Mutating a nanobody against a Bifidobacterium KTSC domain-containing protein

A proline on one strand of the target, a KTSC domain-containing protein from Bifidobacterium, lay against two loops of the starting nanobody. All structures and effects on binding described here were computed by a model that predicts complexes and assesses their interfaces; none was measured.

Target sequence: MSGRYSLPDGIGVPYHVPISDTESDLHIQVGDRFYGFVRESRLFDGRCEYTPLAPVGGYYEPVGDTQYPTLPEALAALADHLGDEDLKHRLEKES

Starting nanobody: QVQLQESGGGLVQAGGSLRLSCAASGSSFILNSMGWYRQAPGKLRELVAAISSGGNTIYADSVKGRFTISRDNAKNTVYLQMNSLKAEDTAVYYCNALDIRGGRVYLYWGQGTQVTVSS

The two are predicted to dock like this:
């Protein structure tokens, strides 16, 4: 997946794990470690929405009540939820 | 809760085939995604293949055309048919599953099964 997302250096999406015909859970990697999931949902009109998923004691759940129009925005919300101000700032600067 | 049990690993000569199986127990629901990851010594764990309950698949580029993932939803079991095996396929193979209920993602891993491909 090259060039699909406008992400800062060191942040990647190595895998899109399919969960249905229209949704995948994107594995987010920061450096050498798994950071979390963002769900990519393809809408009827072809646009995608992104839902950040934060860890909660044995599962992952959506952060907030909103879907985001871009991956960087969703990931910034995840970073904010996790208290990672540096990554949040980097992501907001990029998009 | 949900437990994943791999089987089918072992020692095989290059060019040979193996079939891995992974059965999920402890769930009455069809799992949204099941798949296989592998980890070779000194390397990061990498996705090999994954399949949704509806049959959508992905494969690592290194295994396309040689490996086939399939599942039996009634048994909550995923299979990996590995053909034309190469030395670089040597790794511990881990079963993985995602169960999505009420917006929550429950993530499960098996204990791993060793696949060793000899020349």
């Amino acid at each position: 997946m090259s060039g699909r997302y406008s992400l800062p250096d060191g942040i990647g999406v190595p895998y899109h794990v399919p969960i249905s015909d229209t949704e995948s859970d994107l594995h987010i990697q920061v450096g050498d470690r798994f950071y979390g999931f963002v769900r990519e949902s393809r809408l009827f009109d072809g646009r995608c929405e992104y839902t950040p998923l934060a860890p909660v004691g044995g599962y992952y759940e959506p952060v907030g009540d909103t879907q985001y129009p871009t991956l960087p925005e969703a990931l910034a919300a995840l970073a904010d939820h996790l208290g990672d101000e540096d990554l949040k700032h980097r992501l907001e600067k990029e998009s | 809760q949900v437990q994943l049990q791999e089987s089918g690993g072992g020692l095989v000569q290059a060019g040979g085939s193996l079939r891995l199986s992974c059965a999920a127990s402890g769930s009455s629901f069809i799992l949204n995604s099941m798949g296989w990851y592998r980890q070779a010594p000194g390397k990061l764990r990498e996705l090999v293949a994954a399949i949704s309950s509806g049959g959508n698949t992905i494969y690592a580029d290194s295994v396309k055309g040689r490996f086939t993932i399939s599942r039996d939803n009634a048994k909550n079991t995923v299979y990996l048919q590995m053909n034309s095996l190469k030395a670089e396929d040597t790794a511990v193979y881990y079963c993985n599953a995602l169960d999505i209920r009420g917006g929550r993602v429950y993530l499960y891993w098996g204990q791993g099964t060793q696949v060793t491909v000899s020349s």

Numbering runs sequentially along each chain and follows no antibody scheme. The proline, target P18, met binder S33 of CDR1 and S52, N56 and I58 of CDR2. The nanobody's framework rested on target Y15 and H27, while CDR3 reached target I19, D25, F37 and the strand from Y59 to E61. Each design was made from the best so far, called the working design, and compared with it.

1. The variant combining R104W and Y106R in CDR3 was predicted to bind far worse. Binder R104 had formed a hydrogen bond to target Y59 and a salt bridge with E61, and both original side chains had leaned on Y59. The variant had no reliable bound arrangement, and the effects of its two mutations could not be separated.

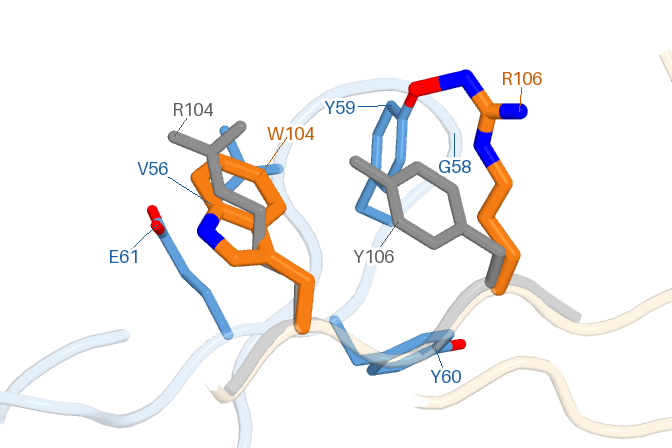
R104W and Y106R near target Y59 and E61, with old side chains in gray, new ones in orange and target residues in blue. In every panel, a dashed line is a polar contact in that particular model; only those that persist from model to model count as bonds in the text.

2. Y106T, compared with the working design, gave looser predicted binding. Where tyrosine had rested against target Y59, threonine only grazed G58 and Y59, and binder L47 lost its backbone hydrogen bond to target Y15. The short side chain probably could not replace the ring's contact surface.

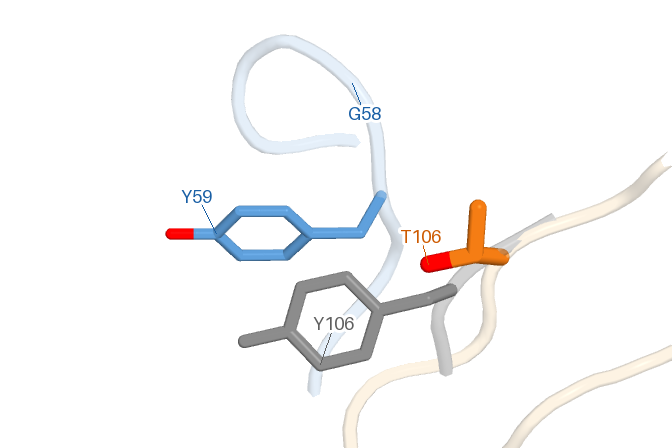
Y106T beside target G58 and Y59.

3. With N56R in CDR2, modelled engagement of the target strengthened. Asparagine had touched target P18 and hydrogen-bonded to the backbone of D21. Arginine lay along both residues and formed hydrogen bonds to S24 and the backbones of S20 and E23. Its length and multiple donors appeared to suit this oxygen-rich turn, and the variant became the working design.

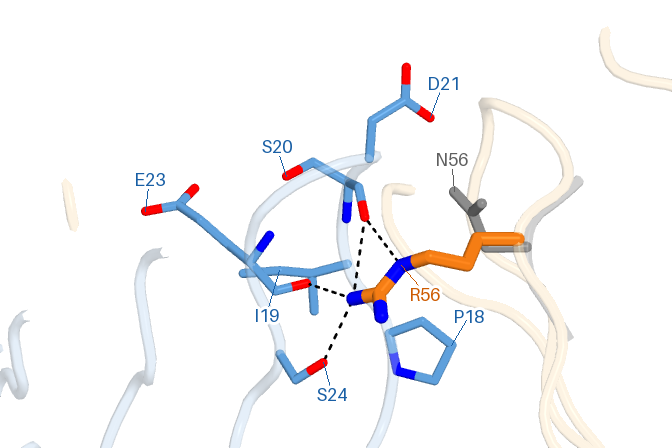
N56R with the target segment from P18 to S24.

4. Y106F was a probable draw in the prediction and was not retained. Phenylalanine lay against target Y59 as tyrosine had, suggesting that the hydroxyl contributed little.

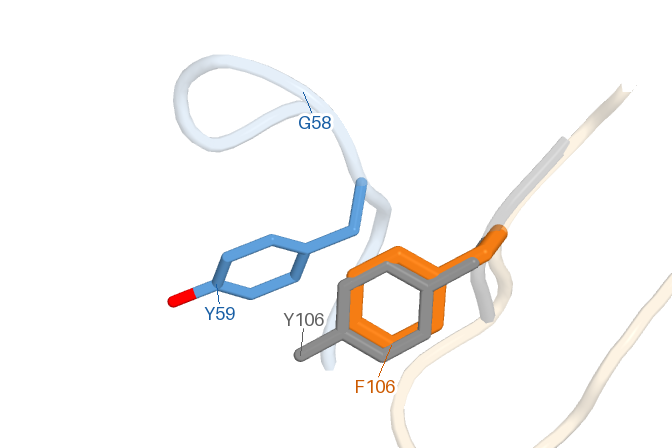
Y106F next to target G58 and Y59.

5. The I100V variant was predicted to bind about as well as the working design, which remained in place. The shorter CDR3 side chain kept its contact with target I19 but gave up R39, while binder N32 moved against I19. One methyl group here seemed dispensable.

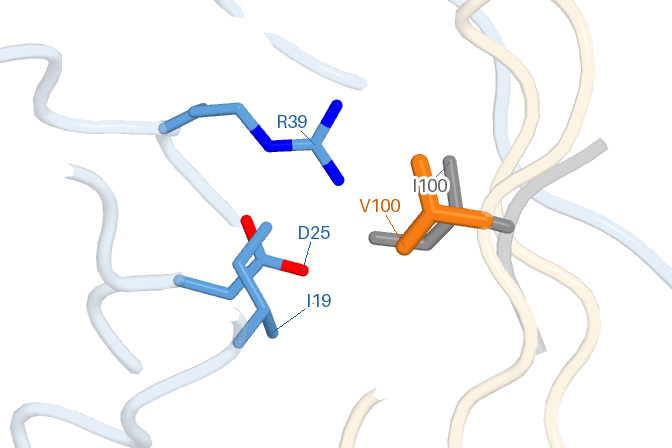
I100V among target I19, D25 and R39.

6. N32Y and R104V together produced far weaker computed binding. Binder N32, in CDR1, had only brushed target P18 and I19, whereas R104 had contacted Y59 and paired with E61. No dependable complex emerged. Loss of the arginine was a plausible cause, but so was the added bulk in CDR1.

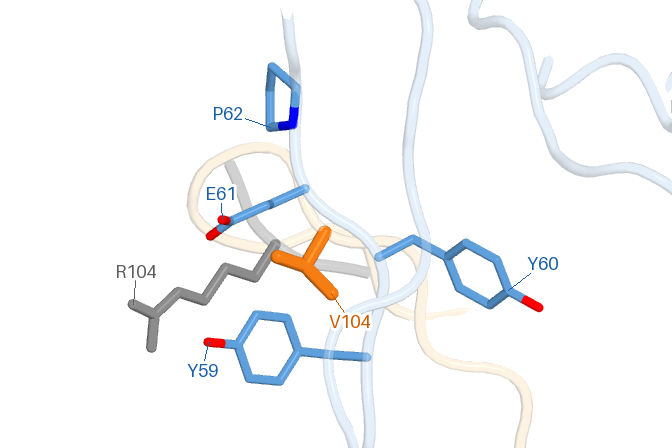
R104V, laid onto the earlier design's pose, with target Y59 to P62.

7. Predicted engagement by the V105S variant was essentially unchanged, and the mutation was not carried forward. Serine preserved valine's backbone-to-backbone hydrogen bond with target Y60 and added hydrogen bonds to D25 and R39. Binder N32, L98 and G103 also gained contacts, so the contacts did not explain the lack of improvement.

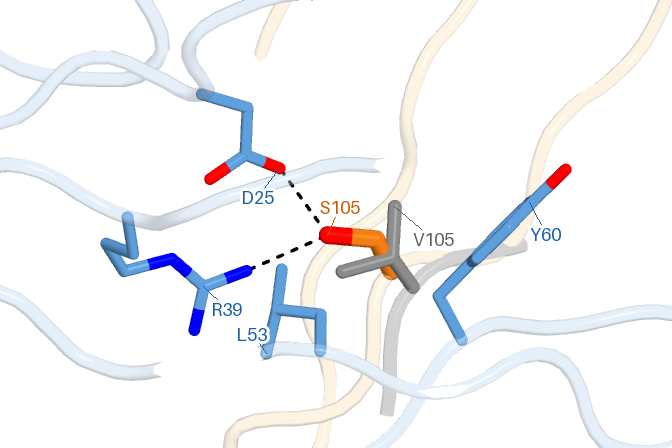
V105S with target D25, R39, L53 and Y60.

8. V105R was a probable impairment to modelled binding. Arginine kept the backbone bond to target Y60, reached L53 and formed a salt bridge with D25, but it also brought its positive charge close to target R39. The framework gained contacts with target R4 and Y15, while binder L47, R56 and I100 each lost one. Repulsion and crowding may have outweighed the new salt bridge.

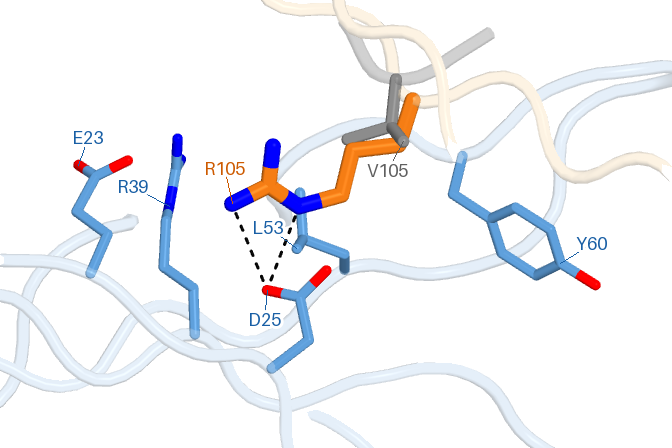
V105R near target D25, R39 and Y60.

9. The variant carrying I58N and G103R was predicted to bind better and became the working design. In CDR2, asparagine kept isoleucine's contact with target P18 and added a hydrogen bond to the backbone of H16. In CDR3, where glycine had scarcely met the target, arginine lay on P62, hydrogen-bonded to the backbone of G64 and formed a salt bridge with D65.

Binder E46, A50 and L98 gained contacts, although L47 lost its bond to target Y15 and R104 its salt bridge with E61. Both new side chains found polar partners, and neither could be credited alone.

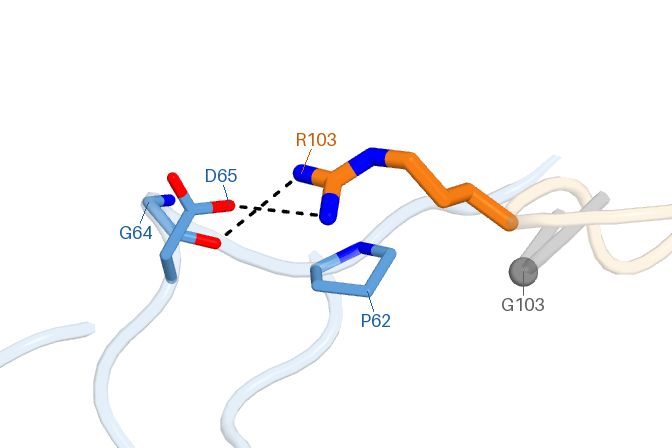
G103R alongside target P62, G64 and D65.

10. N32A yielded predicted binding equivalent to that of the working design and was set aside. Alanine, like asparagine, merely skimmed target P18 and I19, which suggested a peripheral position. Binder V105 lost its packing against target Y60 at no evident cost.

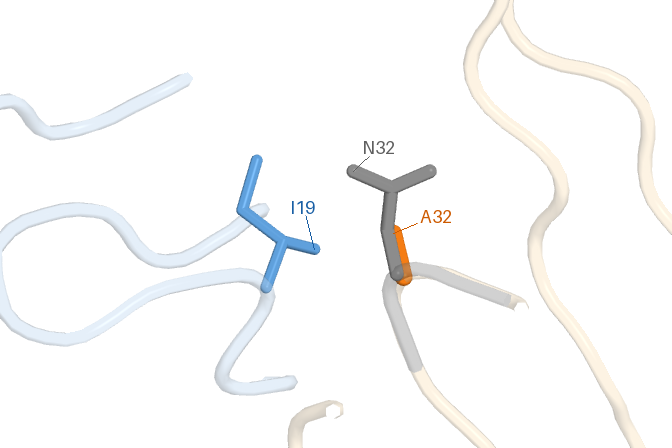
N32A beside target I19.

11. Computed engagement intensified with V105T, which was carried forward. Threonine retained the backbone bond to target Y60 and exchanged valine's packing there for a hydrogen bond to R39. Binder R104 regained its salt bridge with target E61, while L98 left target V17. Serine had also bonded to R39, without benefit in an earlier background, so the advantage may have come from combining a hydroxyl with valine's branched shape.

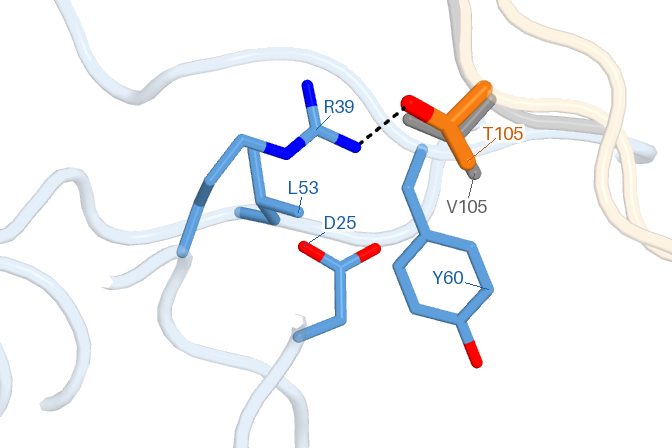
V105T with target D25, R39, L53 and Y60.

12. S52K was a probable severe setback for predicted binding. The CDR2 serine had fitted closely against target P18, I19 and S20, and with lysine the model could not place the nanobody with confidence. The space was probably too tight for a long, charged side chain.

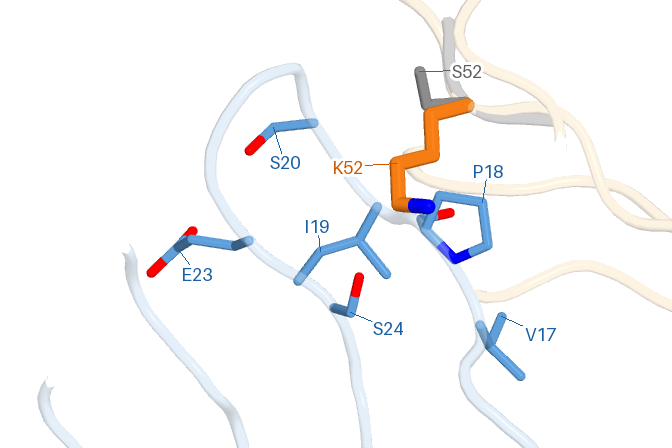
S52K, laid onto the earlier design's pose, with target P18, I19 and S20.

13. The variant with A50E and T105Y was expected to bind far worse. Binder A50 had rested on target P18, and T105 had bonded to R39 and Y60. No credible complex was obtained. Either a carboxylate against the proline or a large ring in place of threonine could have been responsible.

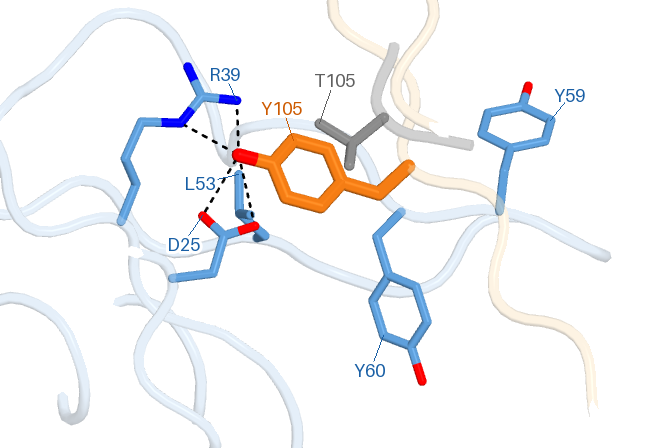
T105Y near target D25, R39 and Y60.

14. T105F, set against the working design, produced looser modelled binding. The ring contacted target F37, L53 and Y60, and the backbone bond survived. However, the hydrogen bond to R39 disappeared, as did the salt bridge between binder R104 and target E61. Together with V105R, this suggested that large side chains disturbed neighbouring interactions.

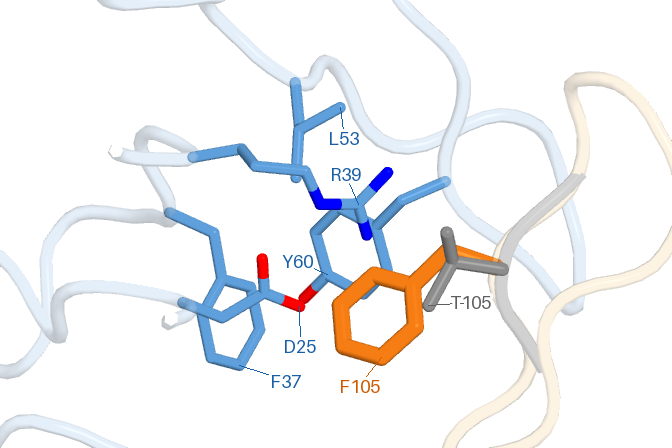
T105F among target F37, R39, L53 and Y60.

15. With Y106F, now made in the current working design, predicted engagement persisted unchanged, and tyrosine was kept. Phenylalanine again preserved the contact with target Y59, supporting the view that the ring was the useful part.

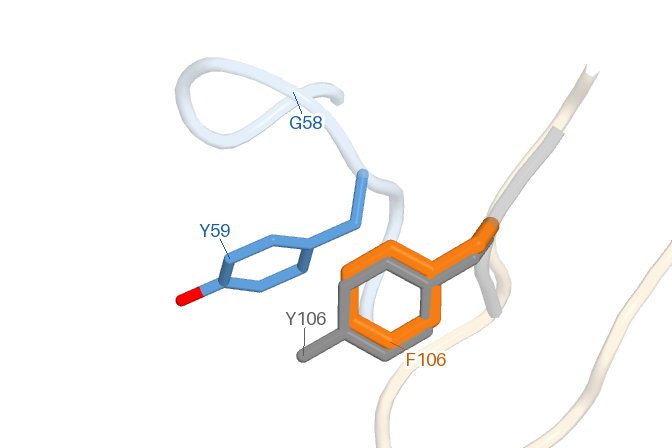
Y106F with target G58 and Y59.

16. R56F together with Y106M was a probable loss in computed affinity. Phenylalanine touched target S20 and D21 but made none of arginine's hydrogen bonds, while methionine still rested on Y59. Binder S33 and S52 each lost a contact, and L44 gained one with target D32. The missing hydrogen bonds offered the likelier explanation, although neither mutation was tested alone.

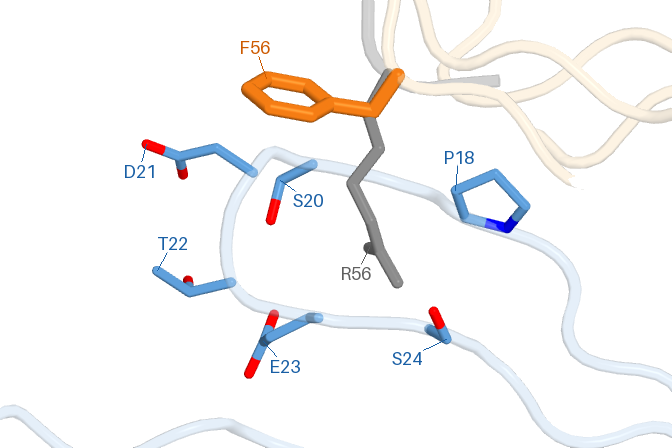
R56F with target P18 and the stretch from S20 to S24.

17. The variant bearing A50S and I51H was predicted to bind much more weakly. Serine made only glancing contact with target P18, on which alanine had sat, and histidine lost isoleucine's faint contact without finding a stable partner. Binder S33 lost its hydrogen bond to the P18 backbone, and S52 left target S20. This isoleucine usually faces the nanobody core, so CDR2 may have been distorted, but the two effects were not separable.

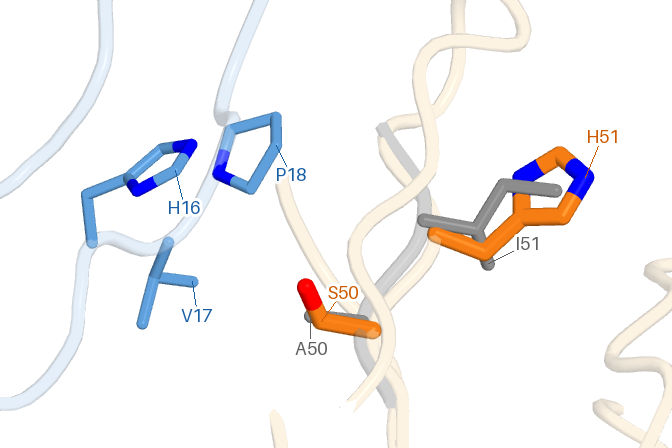
A50S and I51H opposite target H16, V17 and P18.

18. R104F resulted in far looser predicted binding than the working design. Phenylalanine still lay against target Y59 and E61 but could form neither the hydrogen bond nor the salt bridge. Binder R103 lost its bond to target G64, E46 left target Y15, and contacts around target I19 were rearranged. Arginine's polar end therefore seemed important, although design 9 had improved without the salt bridge itself.

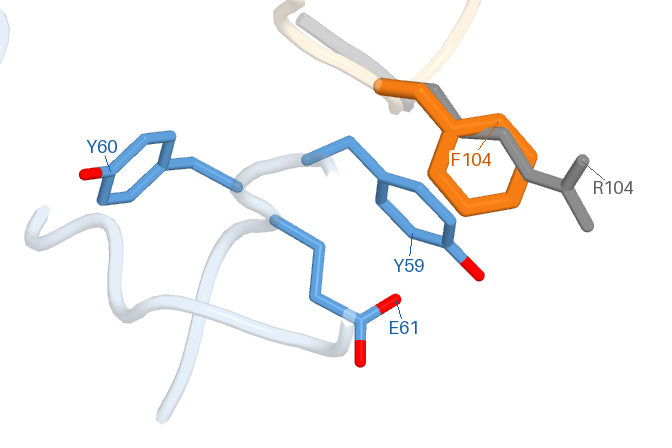
R104F beside target Y59, Y60 and E61.

The best design overall was design 11, which carried N56R, I58N, G103R and V105T. It was predicted to bind far better than the starting nanobody, and its interface was modelled with confidence.

Final nanobody: QVQLQESGGGLVQAGGSLRLSCAASGSSFILNSMGWYRQAPGKLRELVAAISSGGRTNYADSVKGRFTISRDNAKNTVYLQMNSLKAEDTAVYYCNALDIRGRRTYLYWGQGTQVTVSS

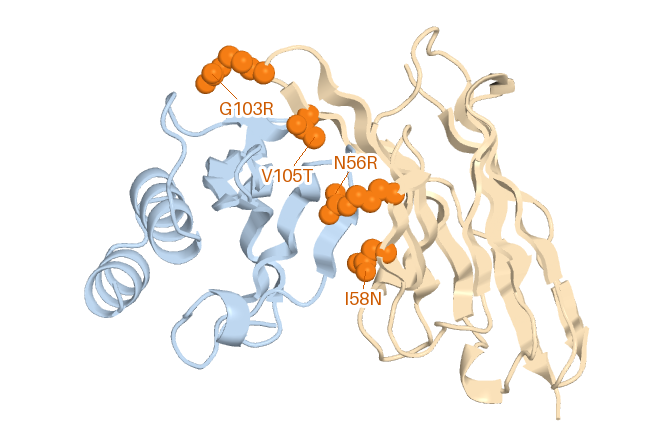
The final complex, with the target in pale blue, the binder in pale orange and side chains that differ from the start as orange spheres.

The predictions favored a binder that held two regions of this target. Around target P18 and I19, they favored small residues at binder positions 33, 50 and 52, with isoleucine or valine at 100. Arginine at 56 supplied hydrogen bonds to the turn from target S20 to S24. Asparagine at 58 reached the backbone of target H16, though it was favored only as a pair with arginine at 103, which met target D65.

Along target Y59 to E61, the predictions favored arginine at binder position 104 and an aromatic ring at 106. Between them, threonine at 105 joined a backbone bond to target Y60 with a side-chain bond to R39. The predictions argued against lysine at 52, bulk or positive charge at 105, a short side chain at 106, and replacing the arginine at 104, and probably that at 56, with a hydrophobic residue.